Researcher: The target is the bacterial toxin HicA, with this sequence: MHVVARIDKTVAAMRNAPQNISYNDLHSVCVHFFGEPRQSGTSHAVFKTPWPGDPRVNIQKSKGGKAKPYQVRQVLKAIDKLNEEQT

The starting binder is a nanobody, numbered sequentially along its chain: QVQLVQSGGGLVQAGGSLRLSCAASVRNFRIYIMGWYRQAPGKQRELVADITGNGNTNYADSGKGRFTISRDNAKNTVYLQMNRLKPEDTAVYYCHARLAGLPGNDAWGQGTQVTVSS

Here is the predicted structure of the unmutated complex.
Amino acid sequence: MHVVARIDKTVAAMRNAPQNISYNDLHSVCVHFFGEPRQSGTSHAVFKTPWPGDPRVNIQKSKGGKAKPYQVRQVLKAIDKLNEEQT
Amino acid sequence: QVQLVQSGGGLVQAGGSLRLSCAASVRNFRIYIMGWYRQAPGKQRELVADITGNGNTNYADSGKGRFTISRDNAKNTVYLQMNRLKPEDTAVYYCHARLAGLPGNDAWGQGTQVTVSS
Repeated sequence: MHVVARIDKTVAAMRNAPQNISYNDLHSVCVHFFGEPRQSGTSHAVFKTPWPGDPRVNIQKSKGGKAKPYQVRQVLKAIDKLNEEQT
Repeated sequence: QVQLVQSGGGLVQAGGSLRLSCAASVRNFRIYIMGWYRQAPGKQRELVADITGNGNTNYADSGKGRFTISRDNAKNTVYLQMNRLKPEDTAVYYCHARLAGLPGNDAWGQGTQVTVSS
């Protein structure tokens, strides 16, 4: 699957079913929108945003290799804020 | 609104080369997927190539091996280098920008005519 097509599919899935998003897929989405993380390990990553404060972009792997649903929702808010600020 | 300003088209003989440029008016160019499309008379607009901010490229078969997409993130600019041009490459070429996973945010350049004579 082409990299762009996978990012498109993942963002749509985040909106429809945030509880079913793999950590690795969420990480790829975050790298696409926010760049390489400013700190990371095998099970977590913290990304910079161009704004102070919230929403922050922090993601953690939970059981089964899935991302935490509330962090998926936070990432969506951050993506929407990026889009608003392009203009 | 995202504004895309194109340059670089024109008339060229078969076998020649052209370089198309497109400058984008955005704050964070890196997150945009940039692309080139073309539309010949009586045909549908078709993808030629696209490129992510990280440099991952995708090419349609029609120009593969002859066309190269690139971008300069410091200049907010995407390029299409077109080599060994053929008459069938004659079309209006459009710069395109979008954000992944955010439908309805596509932006298009004004279009530039590329004409390849035999």

Modeller: Every structure and binding outcome here is a prediction, computed rather than measured.

Researcher: What does the binder edit Gly101→Asp do to predicted binding?

Modeller: It weakens it sharply, so the starting design remains the running best. Gly101, in CDR3, makes a backbone hydrogen bond to the target's Asp8. With aspartate, the model finds no reliable way to seat the binder. A plausible cause is that the new carboxylate and Asp8 repel each other.

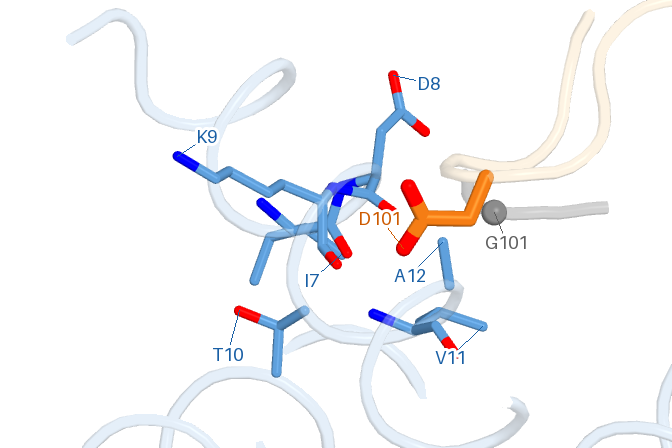
Gly101→Asp laid onto the earlier design's pose near target Asp8 and Val11, with the old side chain gray, the new one orange and target residues blue. Only one of the repeated predictions is pictured each time, with dashes for its possible hydrogen bonds; the description keeps to bonds found in a majority of the models.

Researcher: True or false: Ala100→Arg would boost the binder's predicted affinity.

Modeller: False; it falls a long way, and the edit is dropped. Ala100, also in CDR3, rests against the target's Ile7, while the arginine variant has no dependable pose. Arginine might seem a good partner for the nearby target Asp8, but a spot that fits a methyl group probably lacks room for so long a side chain.

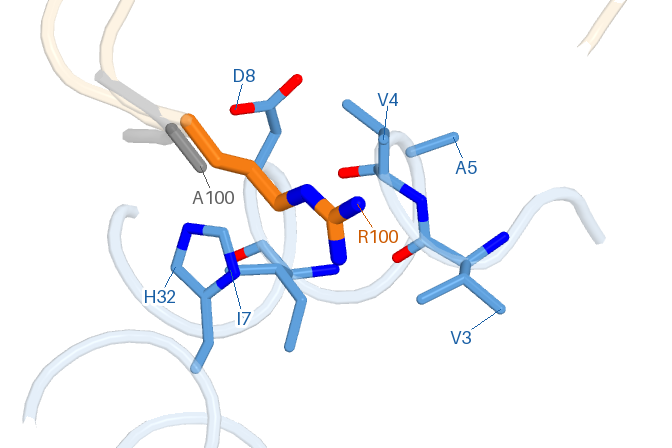
Ala100→Arg laid onto the earlier design's pose, near target Ile7, Asp8 and His32.

Researcher: What is the expected outcome of Asn58→Phe relative to the running best?

Modeller: Likely improved, and this variant becomes the running best. Position 58, in CDR2, lies against the target's His2 before and after, but an aromatic ring offers histidine a broader face than an amide does, which may explain the gain. The binder's Asp50 and Thr52 also settle against target Val4, while its Ala100 leaves target Ile7.

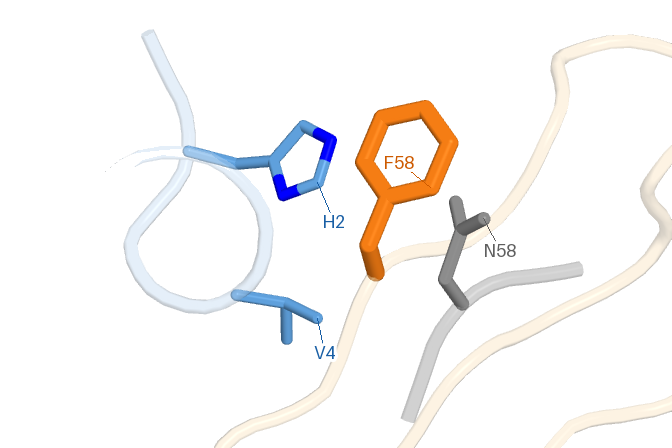
Asn58→Phe with target His2 and Val4.

Researcher: Does predicted binding survive Leu99→Gln intact?

Modeller: Yes, it stays about level, and the running best keeps leucine. In CDR3, Leu99 leans on the target's Asn83 and Gln86. Glutamine gives up that packing for a hydrogen bond to Asn83, and the binder's Thr52 picks up target Ile7. Against these polar partners, the exchange appears roughly even.

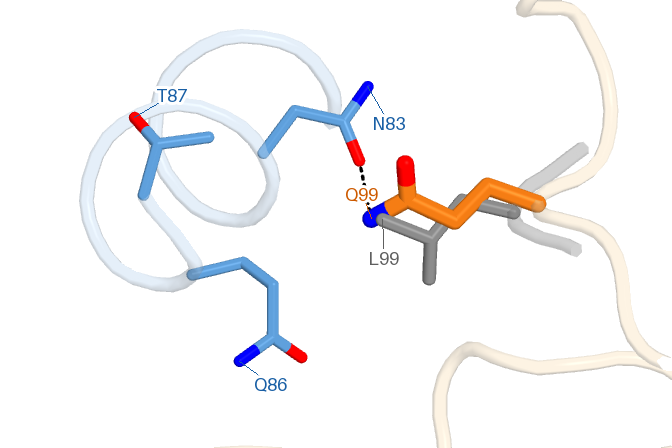
Leu99→Gln with target Asn83, Gln86 and Thr87.

Researcher: How would binding shift if the binder took on Phe58→Leu and Arg98→Asn together?

Modeller: It would likely weaken greatly, so neither is kept. The pair removes the ring beside the target's His2 and the charge that CDR3's Arg98 uses in a salt bridge with the target's Asp8. No trustworthy pose emerges, and this variant cannot show how much each edit contributes.

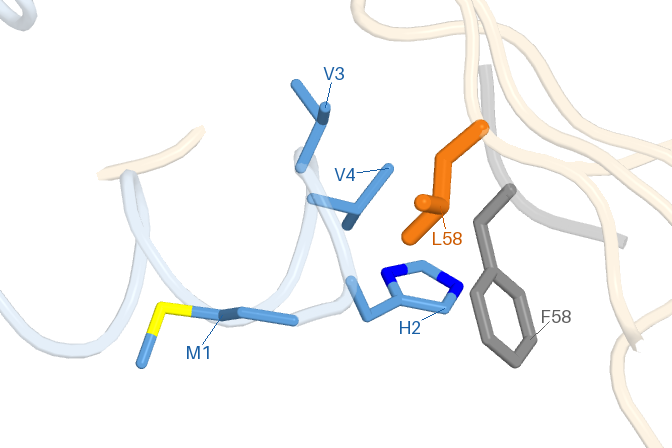
Phe58→Leu with target Met1, His2, Val3 and Val4.

Researcher: What does Arg98→Val alone do to binding?

Modeller: It is predicted to weaken it severely and is discarded. Valine touches the target's Val4 but cannot pair with its Asp8. The binder's Leu47 and Asp50 reach target His2, and its Thr52 moves from target Val4 to Val3, without rescuing the result. The salt bridge looks like an anchor, and its loss could account for the previous variant too.

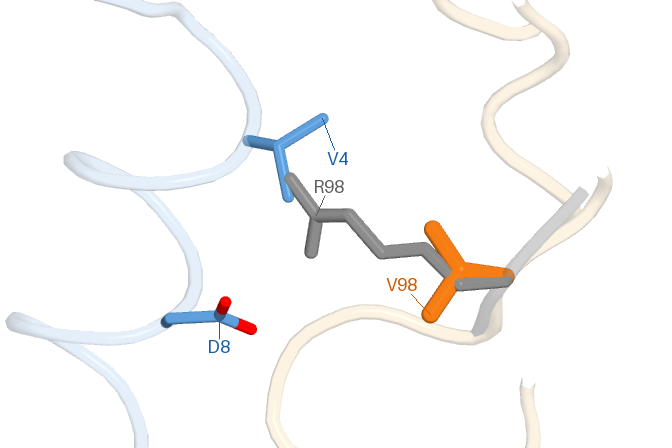
Arg98→Val with target Val4 and Asp8.

Researcher: True or false: Thr57→Val would raise predicted affinity.

Modeller: False; it stays about level, and the running best is unchanged. This CDR2 position only grazes the target's Val4 with either residue. Swapping a hydroxyl for a methyl preserves the shape, and with so little contact the change in polarity probably counts for little.

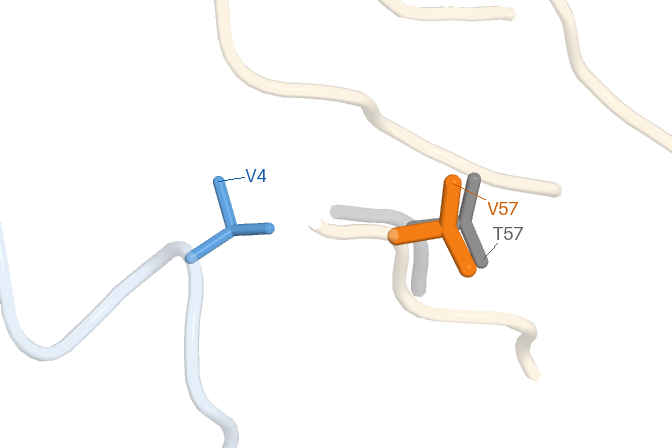
Thr57→Val with target Val4.

Researcher: What is the expected outcome of Phe58→Tyr relative to the running best?

Modeller: Likely comparable, so phenylalanine stays. Tyrosine lies against the target's His2 just as phenylalanine does, and its hydroxyl adds no evident hydrogen bond. That supports the inference that the shared ring is what matters here.

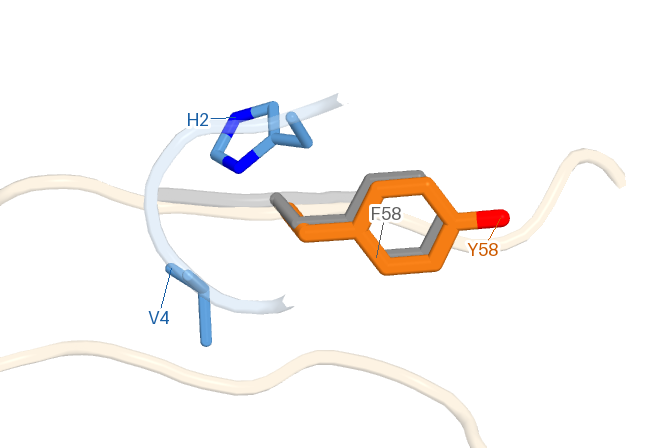
Phe58→Tyr with target His2 and Val4.

Researcher: Does binding survive Asn56→Leu with Thr57→Leu intact?

Modeller: Yes, and it is predicted to improve, making this the running best. Leu56 keeps asparagine's contact with the target's Val3, now matching one nonpolar side chain with another. Leu57 only skims that same valine. The binder's Ile33 gains target Ile7, and its Leu47 and Asp50 gain target His2, while its Asp50 and Thr52 leave target Val4 and its Ala100 leaves target Phe33. Better hydrophobic matching may be the reason, but the credit belongs to the pair.

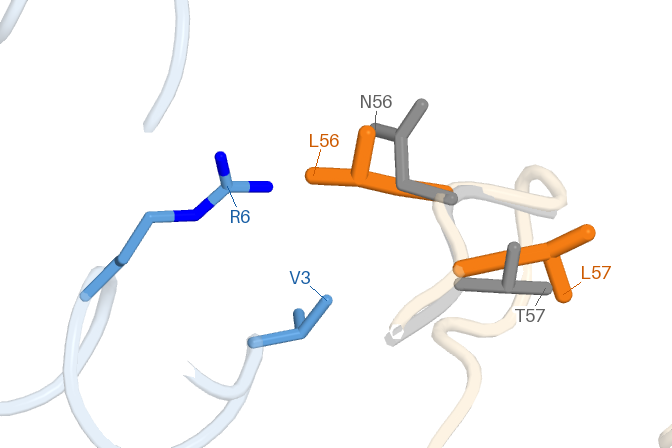
Asn56→Leu and Thr57→Leu with target Val3 and Arg6.

Researcher: How would binding shift with Asn105→Phe?

Modeller: It would probably strengthen a great deal, and this becomes the running best. Asn105, in CDR3, has no lasting contact with the target, whereas phenylalanine reaches the target's terminal Thr87. CDR1 adjusts too: Arg27 hydrogen-bonds to the backbone of target Glu85, and Tyr32 both touches and hydrogen-bonds to target Gln86. The binder's Asn28 loses its backbone bond to Gln86, and its Ile33 and Asp50 leave target Ile7 and His2, respectively. The gain may reflect a better overall fit around the end of the target's last helix.

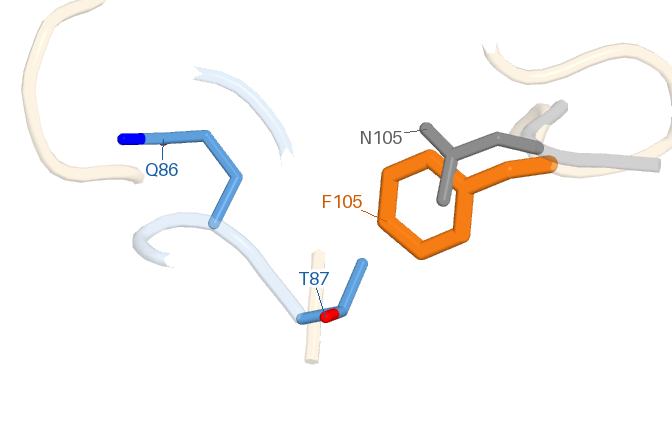
Asn105→Phe with target Gln86 and Thr87.

Researcher: What does Leu102→Asp do to binding?

Modeller: It weakens it in the model, so leucine stays. Leu102, in CDR3, sits against the target's Asn83, which the shorter aspartate hardly reaches. The binder's Tyr32 also loses its hydrogen bond to target Gln86, though its Asn28 regains a backbone bond there. Aspartate seems to surrender useful packing while adding a charge with no partner.

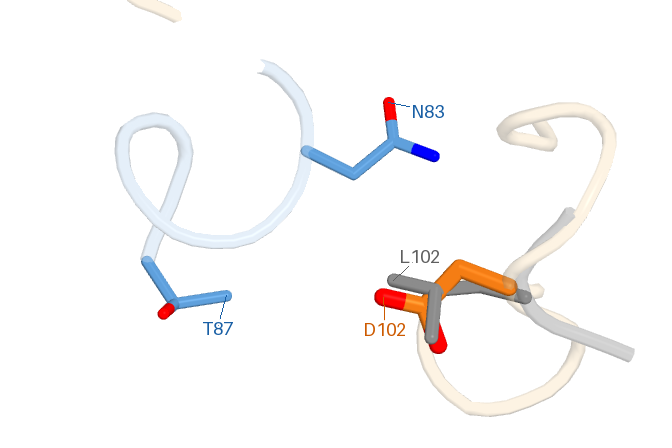
Leu102→Asp with target Asn83 and Thr87.

Researcher: True or false: Thr52→Asp would boost predicted affinity.

Modeller: False; it goes down, and the edit is not kept. Thr52, in CDR2, nestles against the target's Val4 and His32. Aspartate keeps His32 and adds a hydrogen bond to it, but loses Val4. Despite some new packing by the binder's Arg30 and Ile33, its Asp50 also leaves Val4, and its Arg27 lets go of target Glu85. A carboxylate probably suits the nonpolar valine poorly enough to outweigh the new bond.

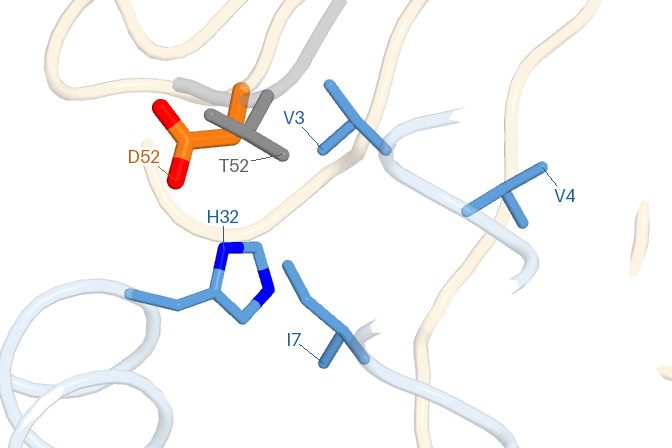
Thr52→Asp with target Val3, Val4, Ile7 and His32.

Researcher: What is the expected outcome of Tyr32→Gln relative to the running best?

Modeller: Likely much impaired, so tyrosine stays. The binder's Tyr32 holds the target's Gln86 through packing and a hydrogen bond; glutamine lies against the target's His32 and Phe33 instead. Hydrogen bonds also vanish from the binder's Arg27, Ala100 and Gly101 to target Glu85, Asn83 and Arg15, respectively. Such widespread loss suggests that the ring helps position both CDR1 and CDR3.

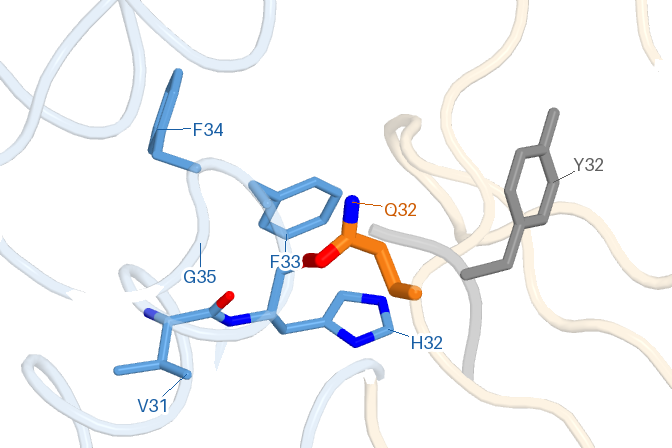
Tyr32→Gln with the old binder laid onto the new pose, near target His32, Phe33 and Phe34.

Researcher: Does predicted binding survive Ala100→Gln intact?

Modeller: No, it weakens drastically, and alanine stays. In the running best, Ala100 tucks against the target's Asp8 and Phe33, with its backbone hydrogen-bonded to the target's Asn83. Glutamine leaves the model without a convincing pose. Since a neutral side chain fares like arginine, size is a likelier problem than charge.

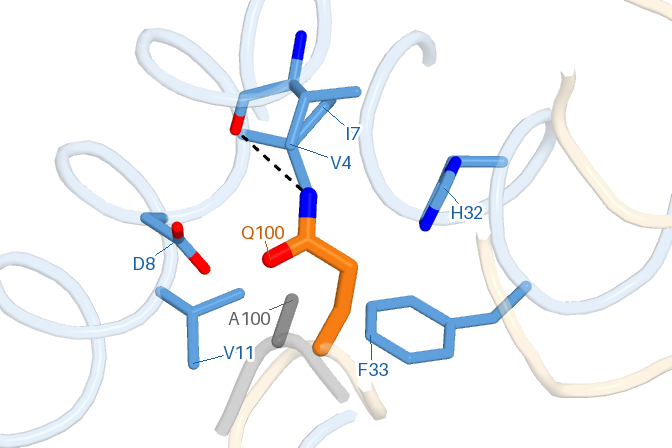
Ala100→Gln with target Ile7, Asp8, Val11 and Phe33.

Researcher: How would binding shift with Gly101→Ser?

Modeller: It would probably not shift, and the running best keeps glycine. The backbone here now hydrogen-bonds to the target's Arg15. Serine preserves that, touches the target's Phe33 and bonds to its Asn83. Losses may offset those gains: the binder's Arg27 releases target Glu85, its Leu99 leaves Asn83, and its Ala100 trades Phe33 for target Ile7. A small, neutral side chain appears to fit.

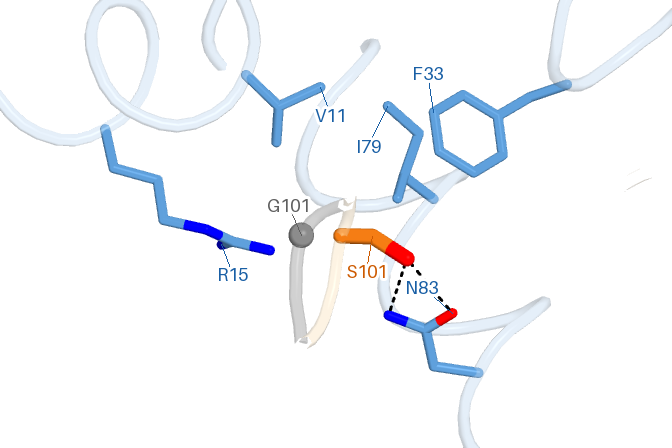
Gly101→Ser with target Arg15, Phe33 and Asn83.

Researcher: What do Ala100→Asn and Leu102→Thr together do to binding?

Modeller: They are predicted to weaken it heavily, and neither is carried forward. Ala100's snug site by the target's Asp8 and Phe33 receives a larger residue, while the side chain against the target's Asn83 shrinks. The pose becomes too uncertain to read. Crowding at 100 would fit the earlier variants, but either edit could contribute.

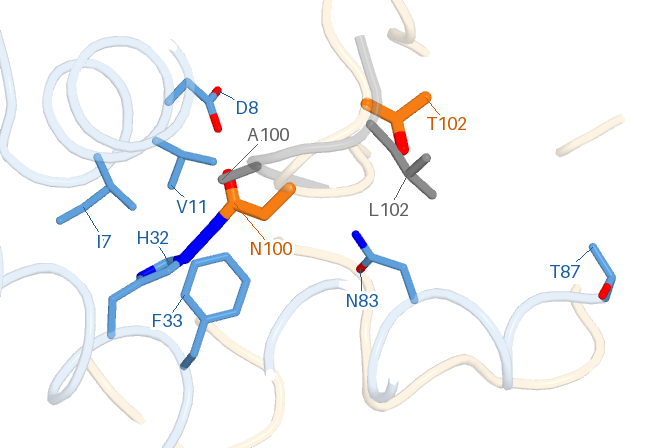
Ala100→Asn and Leu102→Thr with target Asp8, Phe33, Asn83 and Thr87.

Researcher: True or false: Tyr32→Asn with Gly101→Val would increase predicted affinity.

Modeller: False; it drops steeply, and both are set aside. Asparagine keeps a hydrogen bond to the target's Gln86 but loses the ring's packing. Valine meets the target's Val11 and Phe33, but the backbone bond to its Arg15 disappears. Contacts shuffle elsewhere too, with the binder's Asp50 and Thr52 leaving target Val4. The missing ring, a branched residue straining CDR3, or both could be responsible.

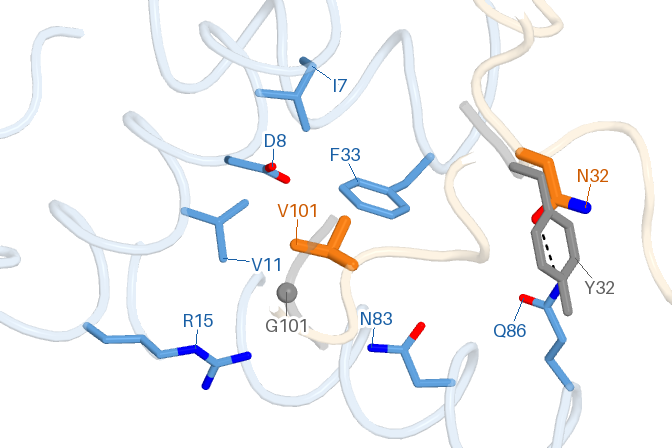
Gly101→Val and Tyr32→Asn with target Val11, Arg15, Phe33 and Gln86.

Researcher: What is the expected outcome of Asn28→Tyr with Asn54→Leu relative to the running best?

Modeller: Likely much impaired, so neither is kept. In CDR1, Asn28 only brushes the target's Leu82 and Gln86. Tyrosine spreads over those and the target's Pro50 and Glu85, hydrogen-bonding to Glu85 and, through its backbone, to Gln86. In CDR2, position 54 touches target Val31 either way. The binder's Arg27 and Tyr32 lose their hydrogen bonds to Glu85 and Gln86, so Tyr28 may compete with them. Still, the contacts don't readily explain so large a drop, and neither edit is isolated.

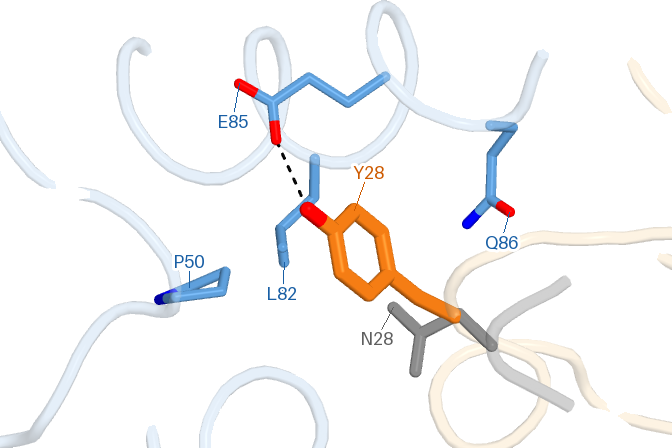
Asn28→Tyr with target Pro50, Leu82, Glu85 and Gln86.

Researcher: Which design is best overall?

Modeller: The one carrying Asn56→Leu, Thr57→Leu, Asn58→Phe and Asn105→Phe. It has a confidently modelled interface and is predicted to bind far better than the start. Its sequence is: QVQLVQSGGGLVQAGGSLRLSCAASVRNFRIYIMGWYRQAPGKQRELVADITGNGLLFYADSGKGRFTISRDNAKNTVYLQMNRLKPEDTAVYYCHARLAGLPGFDAWGQGTQVTVSS

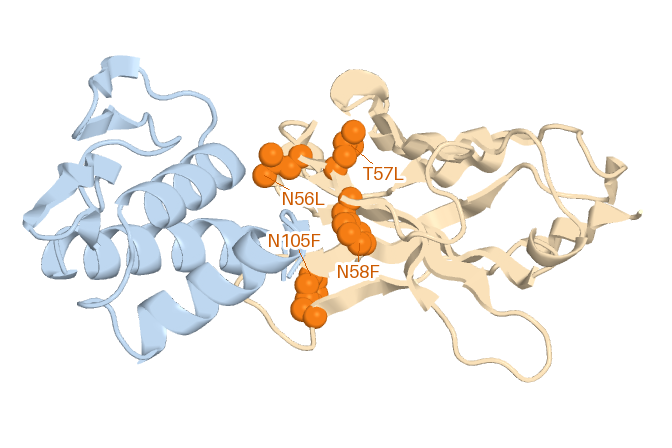
The whole final complex, with the target pale blue, the binder pale orange and side chains that differ from the start as orange spheres.

Researcher: What does this target want from a binder?

Modeller: The predictions favor arginine at binder position 98 to pair with target Asp8, and tyrosine at 32 against target Gln86. The rest of CDR1 supports these, with Arg27 and Arg30 bonding to the target's backbone and Ile31 resting on its Phe33 and Leu82.

In CDR3, they favor alanine at 100, glycine or serine at 101, leucine at 102 against target Asn83, and phenylalanine at 105 reaching target Thr87. Position 99 accepts leucine or glutamine. Near the target's N terminus, they favor an aromatic ring at 58 beside His2, threonine at 52 against Val4, and the leucine pair at 56 and 57, with Leu56 meeting target Ile7 in the final model.

They argue against enlarging 100, putting aspartate at 52, 101 or 102, and giving up Arg98 or Tyr32. An added contact is not enough to improve predicted binding, since several variants gain new ones while losing established ones and fare worse.